# A minibinder against a Brachybacterium phosphopantetheinyl transferase domain

A tryptophan on one of the target's helices was the landmark of this site, set among aliphatic side chains, charged groups and loops. The target was a 4'-phosphopantetheinyl transferase domain-containing protein from Brachybacterium, possibly a single domain of it, and the binder was a helical miniprotein of 71 residues. All structures and outcomes described here were computed by a structural model and remain unverified by measurement.

Target sequence: MSAGLPADLLRLHPVTADADRALAAHVADVVGVQPDEIRVGRHCPACGAVSHGRPWARVVGTADGGAETPGGADGGAGTRGRADGRATAGRGAATSTRPVLGVSLSRSGPHLLTAVRVGGGIGVDLEEAAAVDRGWDPSLVLHPAEVGQDRTAEDRARLWAGKEAVLKLLGTGLRTPMPEVRLAEHDLREAEAPDGFVILVALSQS

Starting binder: MSLKERLKEDIERWEEEGSVFILKKIAAALAYDPSISKENRKEAIEEFAKIPWGGPPDEEVAEWIRRVLNE

Modelled complex:
């Protein structure tokens, strides 16, 4: 059920894995570098902290698609020039063209999910269908156009995971109430998941 | 059943099951329920931002939820 998804977009890991290390290794494989050439971090869109929040990843010494690397320590200030004279000017520090790296994370039960997309944004969510079904509250989730679409446990899990995936893509968290998101307006795909789980993938439109 | 009673049951389920979905659901309910103060709604939004897309710390969110439920 992952028709139309790029190869190696998603990886499942044991939930005990270090999420940053797993994400760095996944990004490294996708872009063709070693993991120690990948830096990962967090940025909270609500409070600006870097100790939690939305994950990001970049190749060391590059600027990511015009997005600002969260500032702070001197570690981000030094841009290594190139000895061969192709050094970038003092803006952004990276080579002249670098695609955006979208990343996302999710965990549920024994599973950790990493997602990596070159050239666009991504949000993913992995959910246990039975847990969503047992706690289902349509008033927290459904857009008016979606009323009646929550008939089965699988419907409910897909609705919840889809909303979460979209909110992760948008980076707004609870600042955008789930009922204000209409899933039909987004590029949302379902991916193959472990038995009893669903995986929904939201992709930014180019 | 009142919002507080329902959410207390959800916290107990989280303690038994460990499902992060339960914490996300509680945070969403607190963020948008009109019976919750504006201050608590703002905090719910901030605490949900601490539920990482795949990382800790679930206990911090749960403790915040317990505090709000006891106010």
């Amino acid at each position: 059920m992952s028709a139309g998804l790029p190869a190696d977009l998603l990886r499942l890991h044991p939930v005990t894995a270090d999420a940053d290390r797993a994400l760095a290794a996944h990004v490294a494989d996708v872009v063709g570098v070693q993991p120690d050439e990948i830096r990962v971090g967090r940025h909270c869109p609500a409070c600006g902290a870097v100790s939690h929040g939305r994950p990001w990843a970049r190749v060391v010494g590059t600027a990511d698609g015009g997005a600002e690397t969260p500032g702070g320590a001197d570690g981000g200030a030094g841009t290594r020039g190139r000895a061969d004279g192709r050094a970038t000017a003092g803006r952004g520090a990276a080579t002249s063209t670098r695609p955006v790296l979208g990343v996302s994370l999710s965990r549920s039960g024994p599973h950790l999910l990493t997602a990596v997309r070159v050239g666009g944004g991504i949000g993913v969510d992995l959910e246990e269908a039975a847990a969503v079904d047992r706690g289902w509250d349509p008033s927290l989730v459904l857009h008016p156009a979606e009323v009646g679409q929550d008939r089965t446990a699988e419907d409910r899990a897909r609705l919840w995971a889809g909303k979460e995936a979209v909110l992760k893509l948008l980076g707004t968290g609870l600042r955008t109430p789930m009922p204000e998101v209409r899933l039909a307006e987004h590029d949302l795909r379902e991916a193959e998941a472990p038995d009893g789980f669903v995986i929904l993938v939201a992709l930014s439109q180019s | 059943m009142s919002l507080k009673e329902r959410l207390k049951e959800d916290i107990e389920r989280w303690e038994e099951e460990g499902s992060v979905f339960i914490l996300k659901k509680i945070a969403a309910a607190l963020a948008y329920d009109p019976s919750i103060s504006k201050e608590n709604r703002k905090e719910a939004i901030e605490e949900f931002a601490k539920i990482p897309w795949g990382g800790p710390p679930d206990e911090e969110v749960a403790e915040w939820i317990r505090r709000v439920l006891n106010e």

Each candidate carried one edit and was compared with its parent, the best design up to that point.

## The contact with Leu174

The first candidate had valine in place of Phe48, a residue of the binder's third helix that rested against the target's Leu174. With this edit, contact with the target was predicted to persist essentially unchanged, and the parent was kept. Valine still reached Leu174, suggesting that a smaller hydrophobic group sufficed. Elsewhere, the binder's Lys24 gained a salt bridge to the target's Glu164.

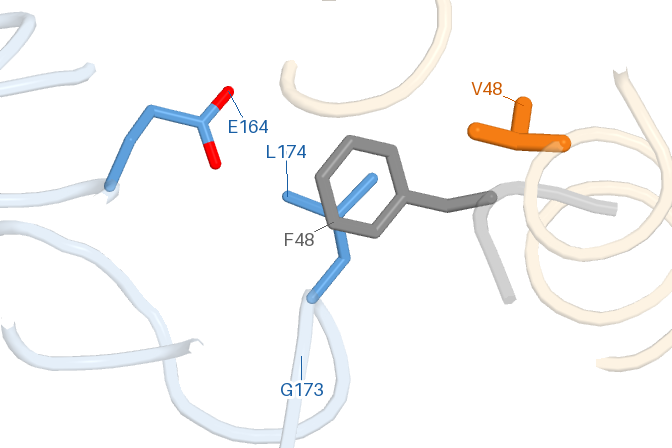
Valine in place of Phe48 near the target's Glu164, Gly173 and Leu174, with the old side chain gray, the new one orange and target residues blue. Only one of the repeated predictions is pictured each time, with dashes for its possible hydrogen bonds; some don't hold up in repeat predictions, and the text doesn't count them.

## The Trp160 patch and its surroundings

Phe21, on the binder's second helix, lay against the target's Ala131, Val132, Gly135 and Trp160. A candidate with tyrosine in place of Phe21 performed on par with the parent in the model and was not adopted. The ring kept its packing except with Gly135 and gained a hydrogen bond to the Val132 backbone. The binder's Asp58, however, lost its salt bridge to the target's Arg107, so gains and losses may have cancelled.

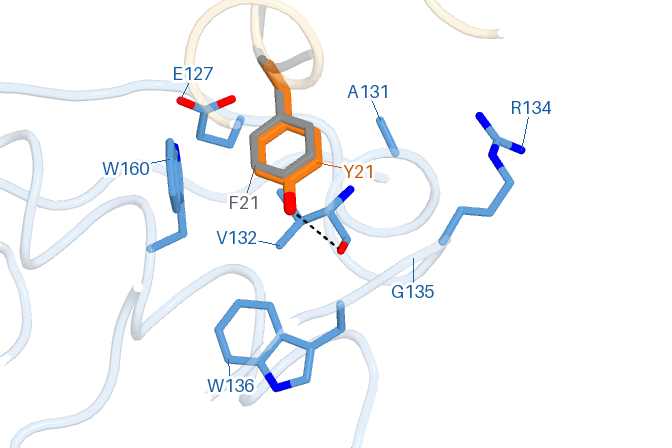
Tyrosine in place of Phe21, with the target's Ala131, Val132, Gly135 and Trp160.

With methionine in place of Phe21 at the same patch, the complex was predicted to be far less stable. No reliable binding arrangement emerged. Methionine is hydrophobic, but its flexible chain probably could not replace a broad, rigid ring.

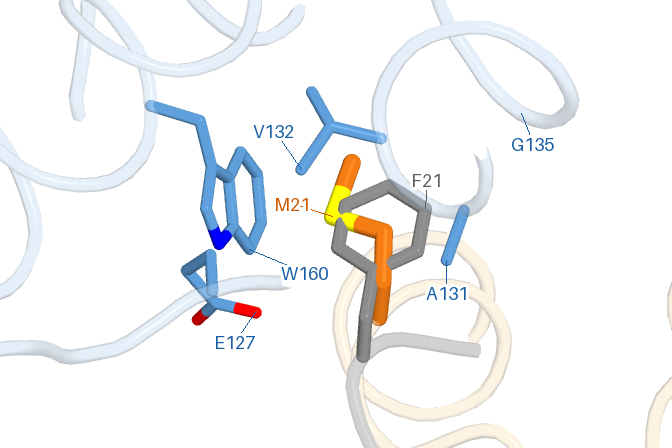
Methionine in place of Phe21, with the target's Ala131, Val132 and Trp160.

When histidine stood in place of Phe21, contact was expected to weaken sharply. The binder's position became uncertain, perhaps because this ring was too small and polar for the largely nonpolar patch.

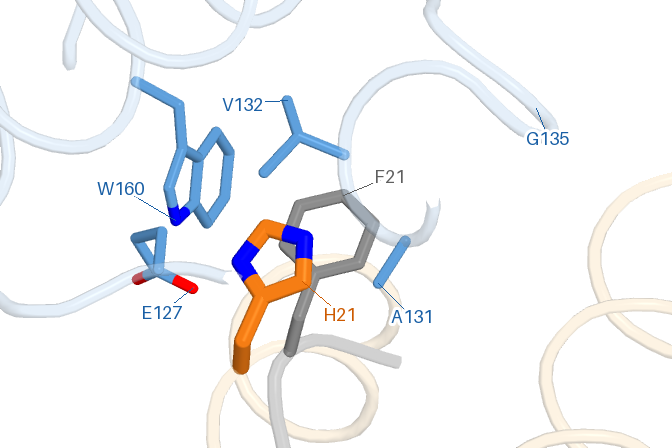
Histidine in place of Phe21, near the target's Val132, Gly135 and Trp160.

Nearby, Glu17 on the binder's first helix formed a salt bridge with the target's Arg134. The candidate with glutamine in place of Glu17 was predicted to perform worse than the parent. It could not be placed with confidence. Glutamine has nearly the same shape but no charge, which pointed to the ion pair as the useful feature.

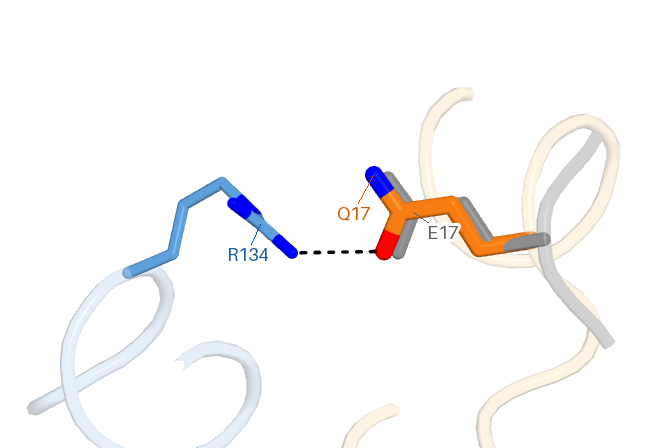
Glutamine in place of Glu17, with the target's Arg134.

Lys25, on the binder's second helix, lay against the target's Gly135 and hydrogen-bonded to its backbone. With valine in place of Lys25, the modelled complex was much less stable. It lacked a well-defined geometry. Valine has neither lysine's reach nor its amino group, and its branching suits helices less well; any of these could have mattered.

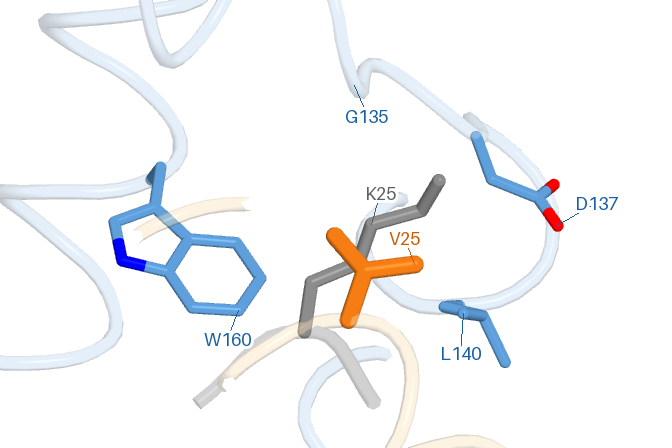
Valine in place of Lys25, near the target's Gly135, Asp137 and Leu140.

When proline was put in place of Phe21, the ring against Trp160, contact was predicted to weaken greatly. No convincing complex formed. Besides removing the aromatic surface, proline may have distorted the helix, since it lacks a backbone amide hydrogen.

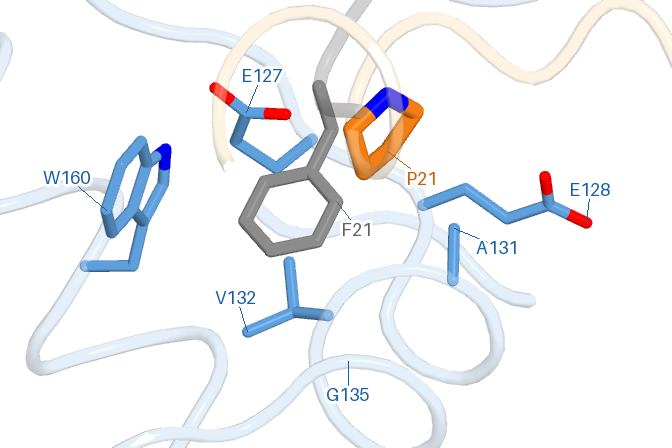
Proline in place of Phe21, laid onto the parent's pose beside the target's Ala131, Val132 and Trp160.

A candidate with arginine in place of Phe21 fared far worse than the parent in the model. Its placement was unresolved. Burying a charge against Val132 and Trp160, near the target's positive Arg134, was probably costly.

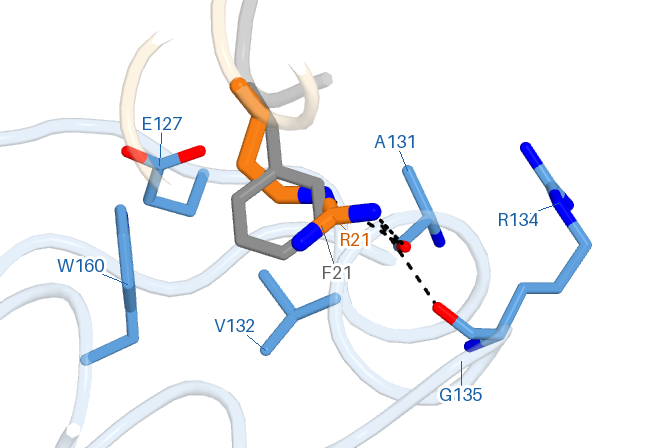
Arginine in place of Phe21, with the target's Val132, Arg134 and Trp160.

## From the strands to the helical face

Gly54, in the loop after the binder's third helix, only grazed the target's Leu105 and Arg107. With tryptophan in place of Gly54, the complex was computed to be less stable. The model found no dependable fit. The bulky indole may have crowded the target's strands, or the loop may have needed glycine's backbone freedom.

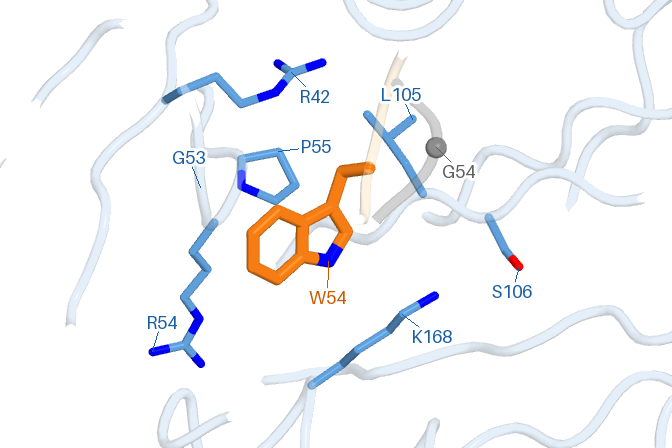
Tryptophan in place of Gly54, laid onto the parent's pose near the target's Arg54, Pro55, Leu105 and Lys168.

Back at the Trp160 patch, serine in place of Phe21 was expected to weaken contact severely. The binder found no settled position, probably because so small and polar a side chain left the patch uncovered. The starting design was still the parent.

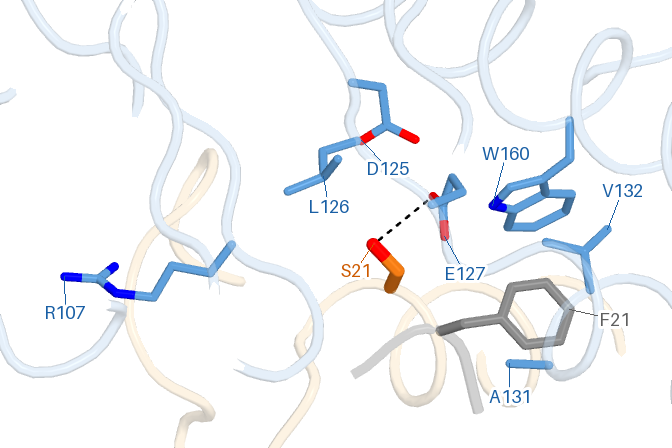
Serine in place of Phe21, with the target's Glu127, Val132 and Trp160.

## The third helix and the target's loops

Glu46, on the binder's third helix, had no lasting contact with the target. The candidate with arginine in place of Glu46 was predicted to outperform the parent and replaced it. Arginine made no persistent contact either. Elsewhere, the binder's Arg6 paired with the target's Asp137, and its Lys25 and Ala27 packed against Leu140 and Leu174, respectively. The binder's Trp53 lost its packing against the target's Gly53, Arg54 and Pro55. These shifts did not clearly explain the gain.

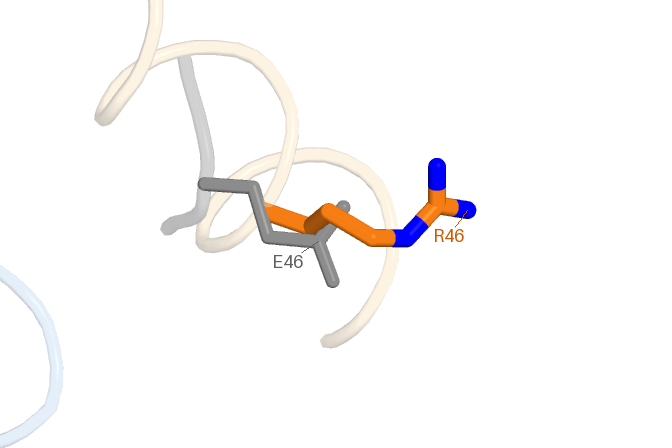
Arginine in place of the binder's Glu46, with no target residue close enough to be drawn.

Pro52, at the end of that helix, also lacked a steady partner. With methionine in place of Pro52, the complex was predicted to be far more stable, and this candidate, retaining Arg46, became the parent. Methionine packed against the target's Lys168 and Gly173, while its backbone hydrogen-bonded to Lys168. The binder's Lys24 gained a salt bridge to the target's Glu164 and shed its like-charge approach to Lys168, although the Arg6 salt bridge disappeared. A longer nonpolar side chain and a freer backbone probably seated the helix end more closely.

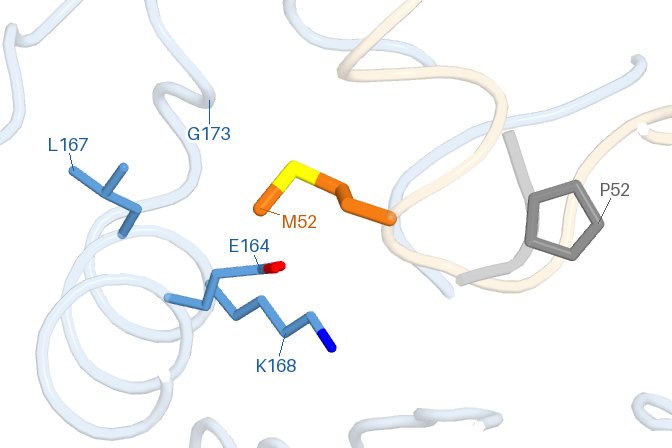
Methionine in place of Pro52, with the old binder laid onto the new pose beside the target's Glu164, Leu167, Lys168 and Gly173.

## The second and third helices

In this parent, Phe21 still covered the target's Ala131, Val132, Gly135 and Trp160. With tryptophan in place of Phe21, contact was expected to stay about the same, and phenylalanine was retained. The indole met the same partners, while the binder's Tyr32 lost its packing against the target's Leu174. The patch appeared to accept any large, mostly nonpolar aromatic ring without rewarding extra bulk.

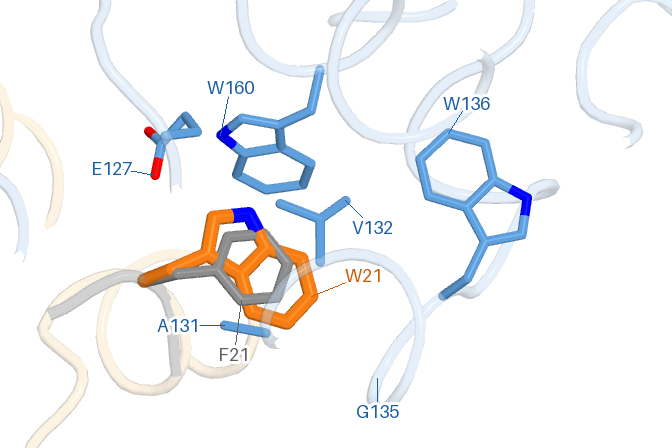
Tryptophan in place of Phe21, with the target's Ala131, Val132, Gly135 and Trp160.

Glu47, on the binder's third helix, did not consistently touch the target. The candidate with methionine in place of Glu47 was computed to match the parent and was set aside. Methionine likewise found no partner, so its hydrophobic surface presumably went unused.

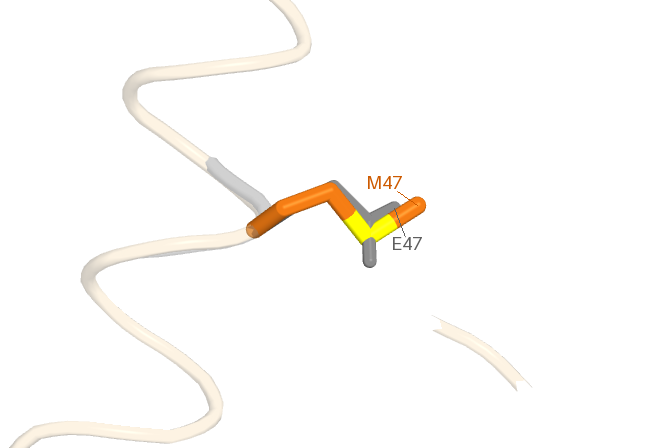
Methionine in place of the binder's Glu47, with no target residue near enough to show.

Ala27, on the binder's second helix, just brushed the target's Leu174. With asparagine in place of Ala27, the predicted complex was about equally stable, and the parent stayed. Asparagine's contact was similarly marginal, suggesting a tolerant position at the rim.

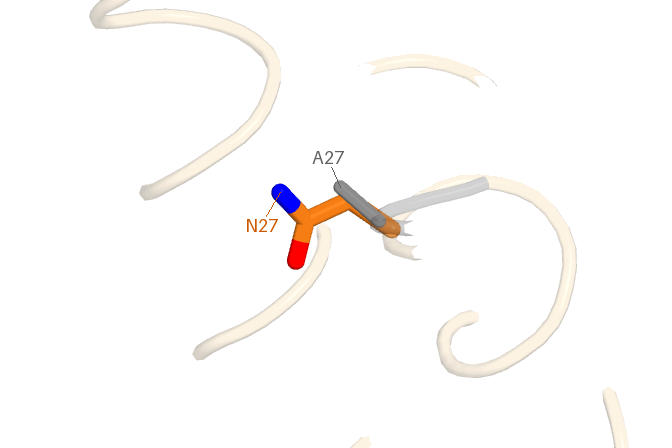
Asparagine in place of Ala27, with no target residue within drawing range.

## The interface as a whole

The best design combined arginine in place of Glu46 with methionine in place of Pro52. It was predicted to be far better than the start, with a confidently modelled interface.

Final binder: MSLKERLKEDIERWEEEGSVFILKKIAAALAYDPSISKENRKEAIREFAKIMWGGPPDEEVAEWIRRVLNE

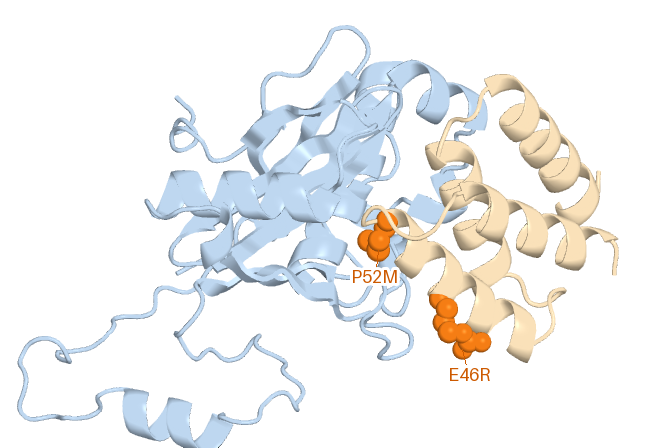
The final complex, with the target pale blue, the binder pale orange and the side chains that differ from the start as orange spheres.

The predictions favored a large aromatic ring at binder position 21 against the target's Trp160 patch, with phenylalanine, tyrosine and tryptophan about equal. Around it, they favored a negative charge at position 17 facing Arg134 and lysine at position 25, which finally rested on Leu140. Methionine was preferred at position 52, against the target's Lys168 and Gly173. Arginine was preferred at position 46 and touched the target's Ala46 and Cys47 in the final model, though its role remained unclear.

The final model also placed the binder's Tyr32, Ile45 and Phe48 around the target's Leu174, and its Trp53 back against Arg54 and Pro55. The binder's Lys24 paired with the target's Asp125, Glu127 and Glu164, and its Asp58 with Arg107. Of these supporting residues, only Phe48 was varied.

The predictions argued against small, flexible or charged side chains at binder position 21, and against histidine or proline there. They also disfavored neutralizing Glu17, shortening Lys25 to valine and filling the loop at Gly54 with tryptophan.